Target, an FeS cluster biogenesis domain-containing protein from Clostridium: MEIIFNEKAKNALTELINNSSEEYIRIKVFYGCGRPAYEIYPDFKSDEDIEETINGIKFIVNKKDERACNKIEIKYDKEVYNKGFYIKDIG
Starting binder, a nanobody: EVQLVESGGGLVQAGGSLRLSCAASGSTVSGRIVGWYRQAPGKQRVVVASIFSGGSTEYSNSVKGRFTISRDNAKNTVYLQMNSLKPEDTAVYYCWLVPFDGRSYWGQGTQVTVSS

Predicted complex (target, then binder):
Amino acid sequence: MEIIFNEKAKNALTELINNSSEEYIRIKVFYGCGRPAYEIYPDFKSDEDIEETINGIKFIVNKKDERACNKIEIKYDKEVYNKGFYIKDIG
Amino acid sequence: EVQLVESGGGLVQAGGSLRLSCAASGSTVSGRIVGWYRQAPGKQRVVVASIFSGGSTEYSNSVKGRFTISRDNAKNTVYLQMNSLKPEDTAVYYCWLVPFDGRSYWGQGTQVTVSS
Repeated sequence: MEIIFNEKAKNALTELINNSSEEYIRIKVFYGCGRPAYEIYPDFKSDEDIEETINGIKFIVNKKDERACNKIEIKYDKEVYNKGFYIKDIG
Repeated sequence: EVQLVESGGGLVQAGGSLRLSCAASGSTVSGRIVGWYRQAPGKQRVVVASIFSGGSTEYSNSVKGRFTISRDNAKNTVYLQMNSLKPEDTAVYYCWLVPFDGRSYWGQGTQVTVSS
């Protein structure tokens, strides 16, 4: 699992974790026509999750979604994206 | 500031029903990730039901077919209709919201106790 994010996104993810009790950043996958869609939010880890630490940030993904998270990009822009984050499949 | 206030919890017999409400202020519930978590004694807080930004819903396997999450955007309120309640549904139920800033916000929780 490869997760790419720039300094703006890293700072926003770090702040999200620091302001939350949930310890992990969940990547939620939605399937439909075309490429998968994603949302991220703080969450608790379950036994069905795969954990990956990247640049000091702990991510969790459900085991069923491992392939959909092979290579993803996280961007941050408070003025462009609904909750500041945008996530897309890049691989 | 974002505030979430849960109500509707209580004591109910197995097989019964309850409807939980979560009144939000400081953020809209429309277009946001909202949900319900529960925490049973001695256990970790776990997701029960969620509505995601695109409007899709998801339920834990233990509550599928029995619980329904909904929201009323005009009242800025999230609901959890709980039917066919079981003793294992006994927990503190928390309303959960992720607004524009990406932070998670929690209510204080409402106790649901299901007696056999």

The binder meets one face of the target. Strand residues Lys28, Phe30 and Glu39 to Asp43 form its middle, the helix residues Glu15, Leu16 and Asn19 lie along one side, and the loop residues Ser20 to Glu22, Phe44 and Asn82 fill in the edges. The face mixes greasy and aromatic surface with charges of both signs.

Every structure and every outcome below is computed by a prediction model; no assay has measured any of it, and whether these designs really bind is unknown. Residues are numbered sequentially along each chain. The starting design is the first current lead, and each candidate is compared with the current lead of its moment.

## Candidate 1: positions 53 and 96

What happens when the starting binder takes p.Ser53His in CDR2 together with p.Trp96Ile in CDR3?

Prediction: the pair scores far below the current lead, which stays. Binder Ser53 hydrogen-bonds to target Glu39 through both backbone and side chain, and binder Trp96 packs against target Tyr41. The model places neither new residue reliably. Isoleucine probably gives up aromatic contact with Tyr41, but the two edits cannot be judged separately.

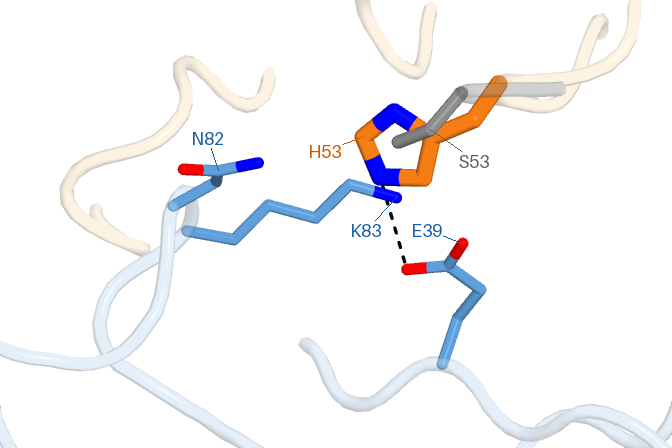
Close-up of p.Ser53His, with the old side chain gray, the new one orange, and target Glu39, Asn82 and Lys83 blue. In every panel, a dashed line is a polar contact in that particular model; a bond that most other predictions lack is treated as absent in the text.

## Candidate 2: position 104

Now a single CDR3 edit to the same lead, p.Ser104Ala. Does removing one hydroxyl matter?

Prediction: this edit is predicted to weaken binding greatly, so the lead is unchanged. Binder Ser104 hydrogen-bonds to target Glu22 and touches Pro42. Alanine is nearly the same size but cannot make a side-chain hydrogen bond, which likely accounts for much of the loss. Its own pose is too uncertain to read.

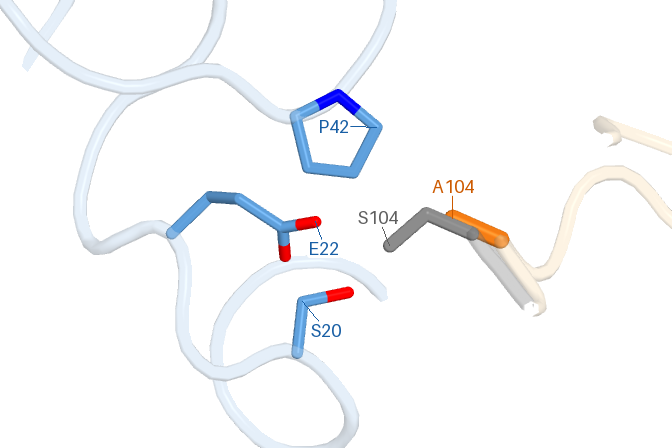
Close-up of p.Ser104Ala, laid onto the earlier design's pose, near target Ser20, Glu22 and Pro42.

## Candidate 3: positions 33 and 104

Two loops change at once: p.Ile33Trp in CDR1 and p.Ser104Glu in CDR3. Better or worse?

Prediction: far worse than the current lead, which is kept. Binder Ile33 packs on target Glu39 and Tyr41, while Ser104 reaches Glu22. The new contacts are unresolved. A glutamate at 104 would probably bring negative charge toward the target's own Glu22; what Trp33 contributes cannot be told from this pair.

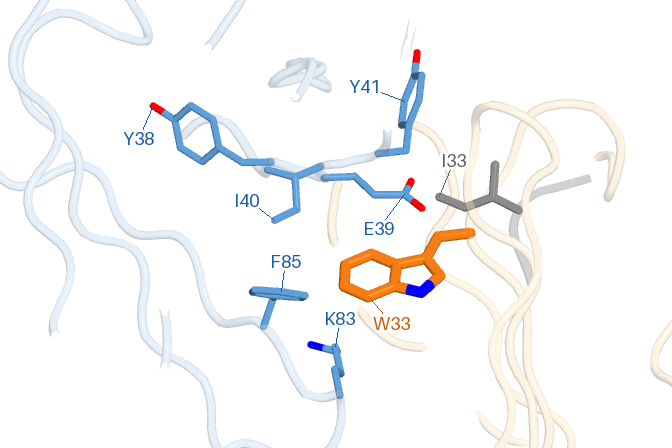
Close-up of p.Ile33Trp, with target Glu39, Tyr41 and neighboring residues drawn.

## Candidate 4: positions 53 and 100

The current lead next receives p.Ser53Asn in CDR2 and p.Phe100Arg in CDR3. How does it fare?

Prediction: it is predicted to bind far worse, and the lead does not move. Binder Phe100 rests on target Asn82 and Lys83, and Ser53 holds Glu39. No trustworthy position emerges for either replacement. Arginine near Lys83 may suffer from like charges, though the shared result does not isolate it.

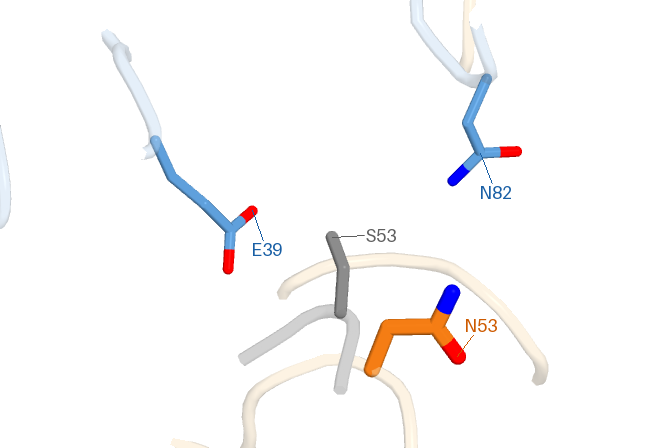
Close-up of p.Ser53Asn, laid onto the earlier design's pose, near target Glu39 and Asn82.

## Candidate 5: position 104

If serine is replaced by a much larger residue that also carries a hydroxyl, p.Ser104Tyr, is the position satisfied?

Prediction: no; the edit scores far below the current lead and is dropped. The original serine bonds to target Glu22 and sits against Pro42, whereas the tyrosine has no dependable modelled contacts. Since it keeps a hydroxyl, its bulk is the likelier problem.

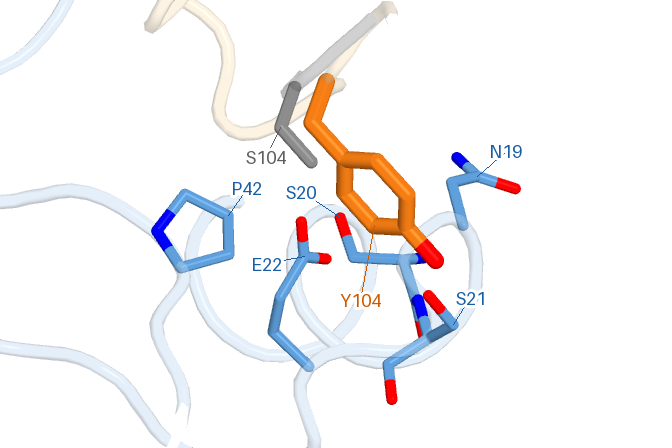
Close-up of p.Ser104Tyr, laid onto the earlier design's pose, with target Asn19, Glu22, Pro42 and nearby residues.

## Candidate 6: positions 54 and 58

Both edits here fall in CDR2: p.Gly54Arg and p.Glu58Tyr. Do they help the current lead?

Prediction: the candidate scores below it, by a plain rather than large margin, and is not carried forward. Binder Gly54 has no lasting target contact, but Glu58 forms a salt bridge with target Lys28. Tyrosine has no negative charge to offer that lysine, a plausible cost. The new contacts are unclear, and Arg54's share is unknown.

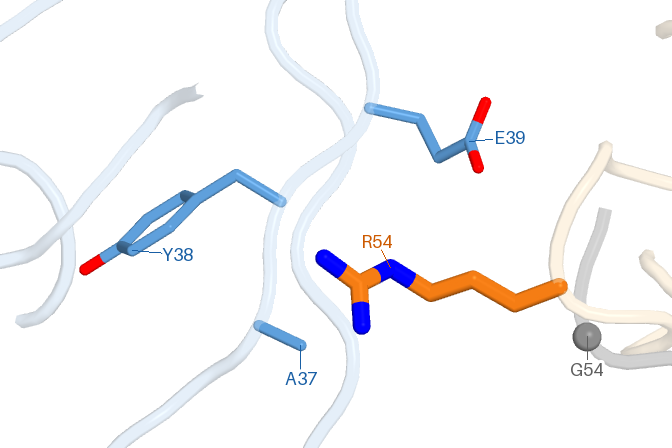
Close-up of p.Gly54Arg, with target Ala37, Tyr38 and Glu39 drawn.

## Candidate 7: positions 53 and 56

CDR2 changes twice again, with p.Ser53Arg and p.Ser56Val. Where does this leave the design?

Prediction: it is predicted to bind better, and with both edits it becomes the current lead. Binder Arg53 trades serine's hydrogen bonds to target Glu39 for packing and a salt bridge, although it also lies near the like-charged Lys83. Ser56 had only a slight touch on Phe30, and Val56 has no steady contact. Elsewhere, Ser104 loses its bond to Glu22. The opposite charges at 53 and Glu39 offer a likely reason, but the edits are untested apart.

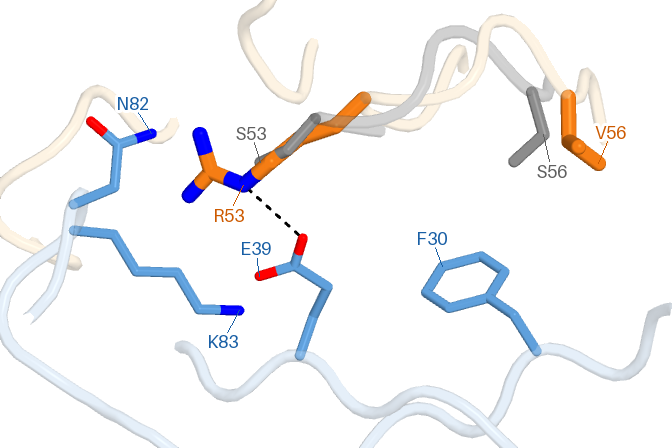
Close-up of p.Ser53Arg and p.Ser56Val, with target Phe30, Glu39, Asn82 and Lys83.

## Candidate 8: positions 52 and 96

On this new lead, p.Phe52Val in CDR2 joins p.Trp96Tyr in CDR3. What follows?

Prediction: binding is predicted to weaken greatly, leaving the lead in place. Binder Phe52 covers target Lys28, Phe30 and Tyr41, and Trp96 also packs on Tyr41. Neither substitute settles into a reliable pose. Valine is smaller and not aromatic, so it probably covers less of this surface; the effect of Tyr96 stays hidden.

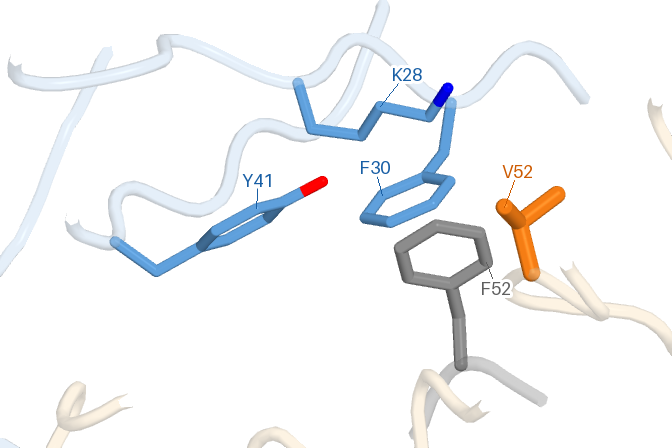
Close-up of p.Phe52Val, with target Lys28, Phe30 and Tyr41.

## Candidate 9: positions 53 and 104

Can the current lead accept p.Arg53Asn and p.Ser104Ala together?

Prediction: it scores far lower with them, and both are discarded. Binder Arg53 has its salt bridge to target Glu39, while the side chain of Ser104 now hydrogen-bonds to the backbone of Pro42. Asparagine has no charge and alanine no hydroxyl, so both interactions are probably lost, though the model shows no firm replacement contacts.

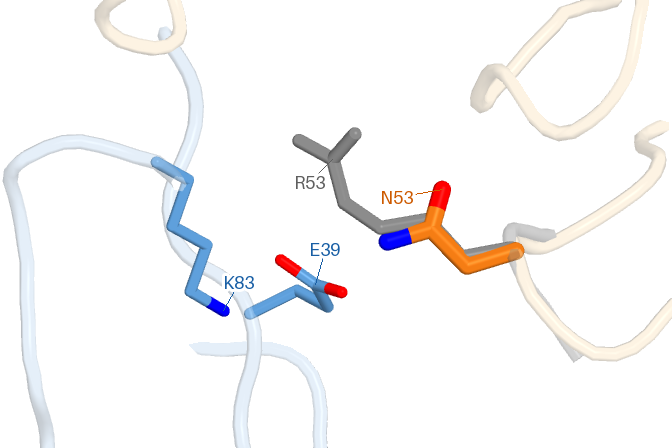
Close-up of p.Arg53Asn, laid onto the earlier design's pose, near target Glu39 and Lys83.

## Candidate 10: positions 52 and 101

The edits are p.Phe52Tyr in CDR2 and p.Asp101Ala in CDR3. Does the current lead gain from them?

Prediction: this version is predicted to bind worse, so the lead remains. Binder Tyr52 still packs on target Lys28 and Phe30 but no longer on Tyr41. Asp101 had only slight contact with Leu16 and Phe85, and Ala101 has none that lasts. The lost Tyr41 contact may matter most, but the pair leaves this open.

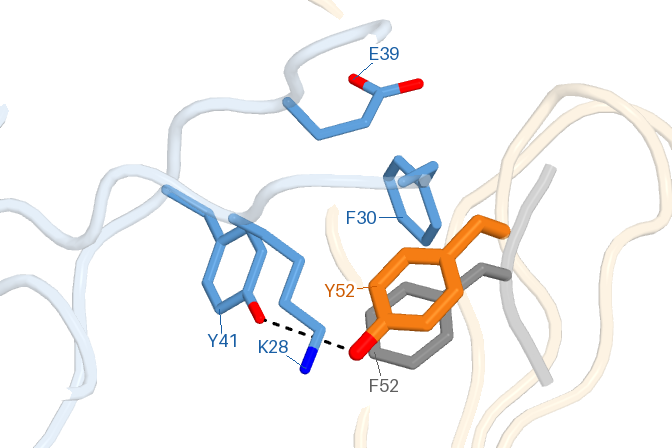
Close-up of p.Phe52Tyr, with target Lys28, Phe30, Glu39 and Tyr41.

## Candidate 11: positions 102 and 104

Two nearby CDR3 residues change: p.Gly102Asp and p.Ser104Phe. Up or down?

Prediction: far down, and the current lead holds. Binder Gly102 lightly meets target Leu16, Tyr41 and Pro42, and Ser104 bonds to Pro42's backbone. Neither new residue can be placed with confidence. Phenylalanine is both bulky and without a hydroxyl, a likely handicap, but Asp102 could be equally to blame.

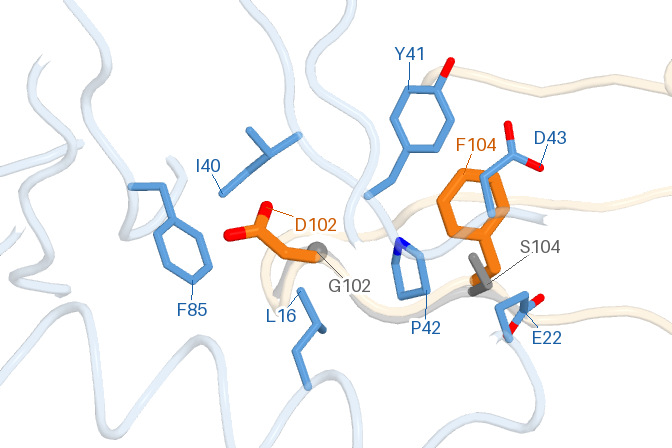
Close-up of p.Gly102Asp and p.Ser104Phe, laid onto the earlier design's pose, with target Leu16, Glu22, Tyr41, Pro42 and neighbors.

## Candidate 12: positions 102 and 104

The same two positions now take p.Gly102Gln and p.Ser104Thr. Is the answer the same?

Prediction: this candidate scores about level with the current lead, so it does not replace it. Binder Gln102 packs on target Leu16, Ile40 and Phe85, and Thr104 hydrogen-bonds to Glu22 while touching Pro42. Threonine keeps a small hydroxyl side chain, which probably helps it fit. Why the added contacts bring no gain is not evident.

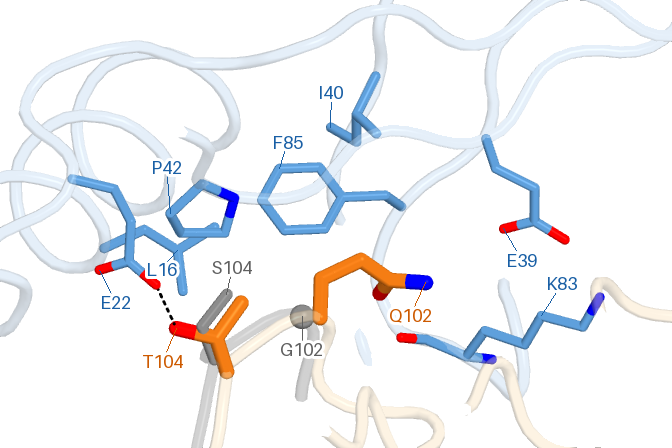
Close-up of p.Gly102Gln and p.Ser104Thr, with target Leu16, Glu22, Ile40, Pro42, Phe85 and neighbors.

## Candidate 13: positions 53 and 103

What if the current lead takes p.Arg53Gln in CDR2 and p.Arg103Gly in CDR3?

Prediction: it is predicted to bind far worse and goes no further. Binder Arg53 pairs with target Glu39, and Arg103 packs on Asn19. Glutamine lacks the charge for a salt bridge and glycine has no side chain to pack, so either could be costly. The modelled poses do not say which.

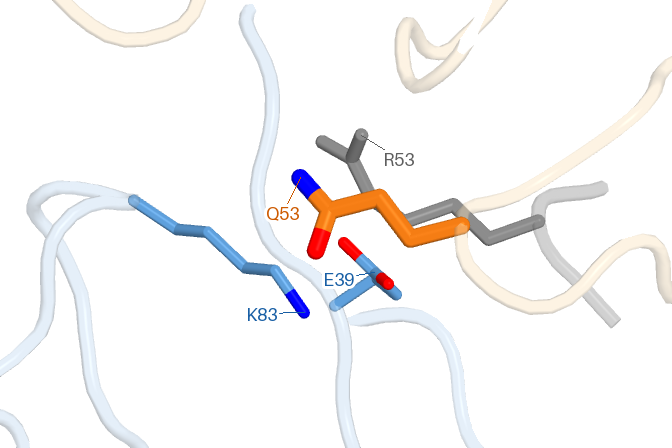
Close-up of p.Arg53Gln, with target Glu39 and Lys83.

## Candidate 14: position 102

Here p.Gly102Asp stands alone in CDR3. Is it acceptable without a second edit?

Prediction: the single edit still scores far below the current lead, which is retained. Glycine makes only light contact with target Leu16, Tyr41 and Pro42, and aspartate's contacts cannot be read. A negative charge probably suits this largely nonpolar patch poorly.

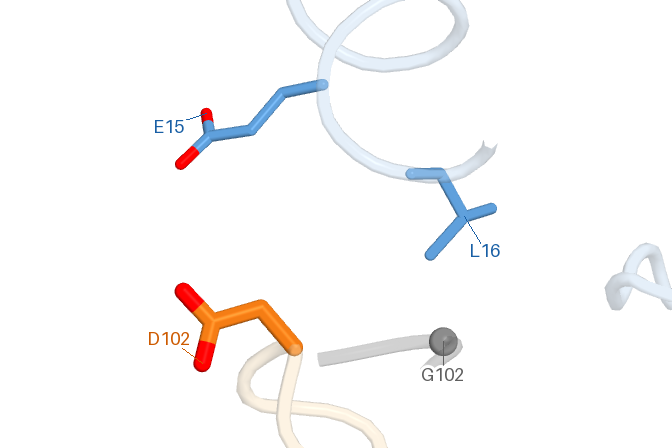
Close-up of p.Gly102Asp, laid onto the earlier design's pose, near target Glu15 and Leu16.

## Candidate 15: position 98

One CDR3 edit, p.Val98Tyr, is made to the current lead. What does it do?

Prediction: it is predicted to strengthen binding greatly and becomes the current lead. Binder Val98 packs only on target Tyr41; Tyr98 also covers Leu16 and Pro42. Around it, Val56 now packs on Phe30, Trp96 hydrogen-bonds to Glu22, and Ser104's backbone bonds to Ser20. Arg53 no longer packs on Glu39 or crowds Lys83, but keeps its salt bridge. The larger aromatic side chain likely suits this greasy patch.

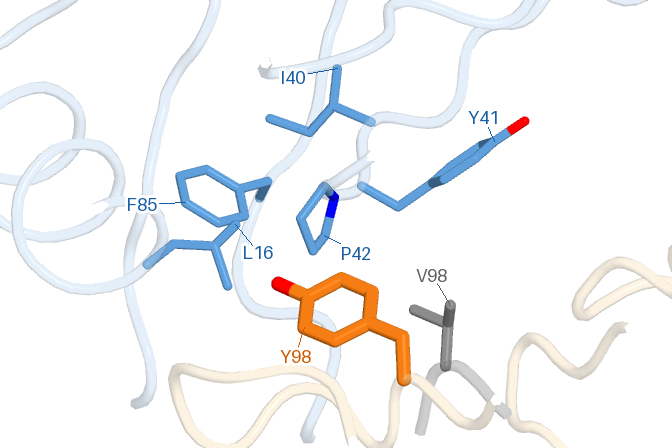
Close-up of p.Val98Tyr, with target Leu16, Ile40, Tyr41, Pro42 and Phe85.

## Candidate 16: position 98

The same position is edited again, p.Tyr98Glu. Can a charged residue serve here?

Prediction: it scores far below the current lead and is set aside. Binder Tyr98 packs on target Leu16, Tyr41 and Pro42, while Glu98 has no reliable pose. Its charge is probably a poor match for that mostly nonpolar surface.

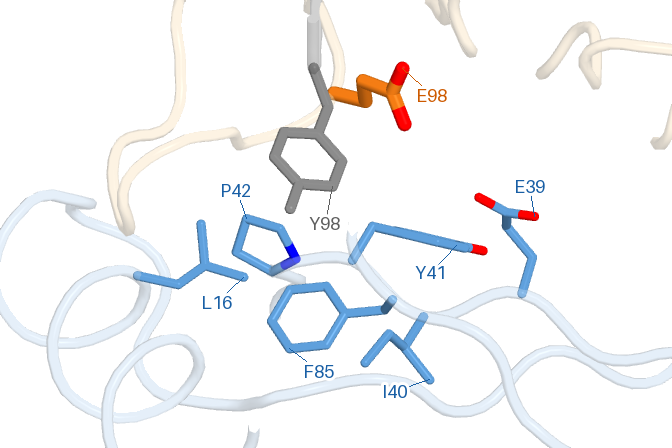
Close-up of p.Tyr98Glu, laid onto the earlier design's pose, with target Leu16, Tyr41, Pro42 and neighbors.

## Candidate 17: position 103

Finally for CDR3, p.Arg103Thr is made to the current lead. Does the shorter side chain do the job?

Prediction: binding is predicted to be far weaker, and the lead stands. Yet binder Thr103 still packs on target Asn19 and adds hydrogen bonds to Asn19's backbone and to Ser20. Ser104's backbone loses its bond to Ser20, and Arg53 moves close to Lys83 again. These shifts may contribute, but the contacts do not fully explain so large a drop.

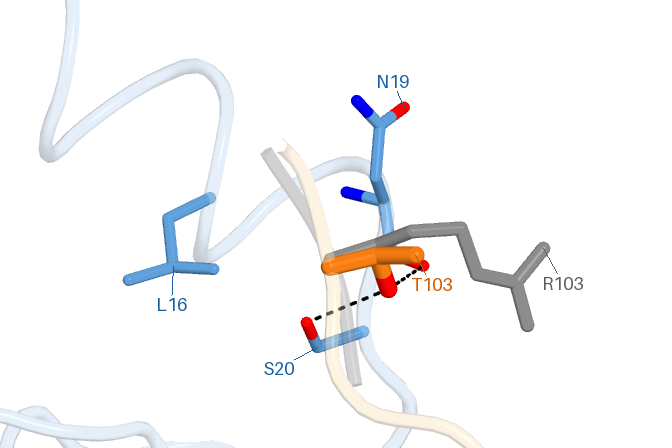
Close-up of p.Arg103Thr, with target Leu16, Asn19 and Ser20.

## What this target wants

Final design: EVQLVESGGGLVQAGGSLRLSCAASGSTVSGRIVGWYRQAPGKQRVVVASIFRGGVTEYSNSVKGRFTISRDNAKNTVYLQMNSLKPEDTAVYYCWLYPFDGRSYWGQGTQVTVSS

The best design is candidate 15, carrying p.Ser53Arg, p.Ser56Val and p.Val98Tyr. It is predicted to bind far better than the starting binder.

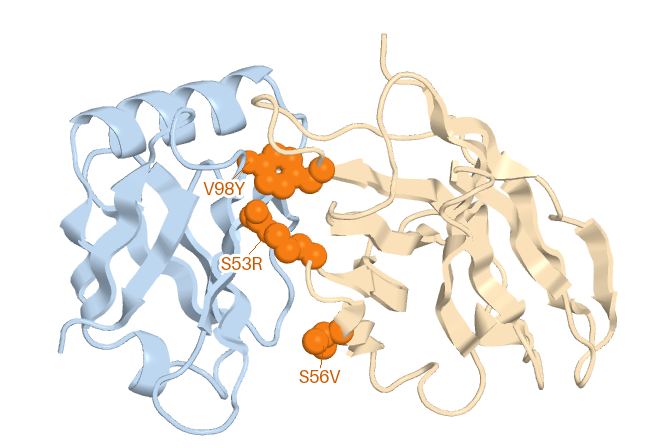
The whole final complex, target pale blue and binder pale orange, with the side chains that differ from the start as orange spheres.

The predictions favor a broad aromatic at binder position 98, over target Leu16, Tyr41 and Pro42; valine does less there and glutamate fares badly. Position 104 favors a small side chain with a hydroxyl: alanine and tyrosine each fail alone, while threonine holds level alongside Gln102. Position 102 is best kept free of negative charge.

Other lessons are less certain. Arginine at 53, facing Glu39, looks better than serine, asparagine or glutamine, but it was never tested alone. Keeping Phe52, Trp96 and Glu58, which meet Phe30, Tyr41 and Lys28, is also favored, though every change there came with another. Arg103 is worth keeping beside Asn19, even if its contacts do not show why.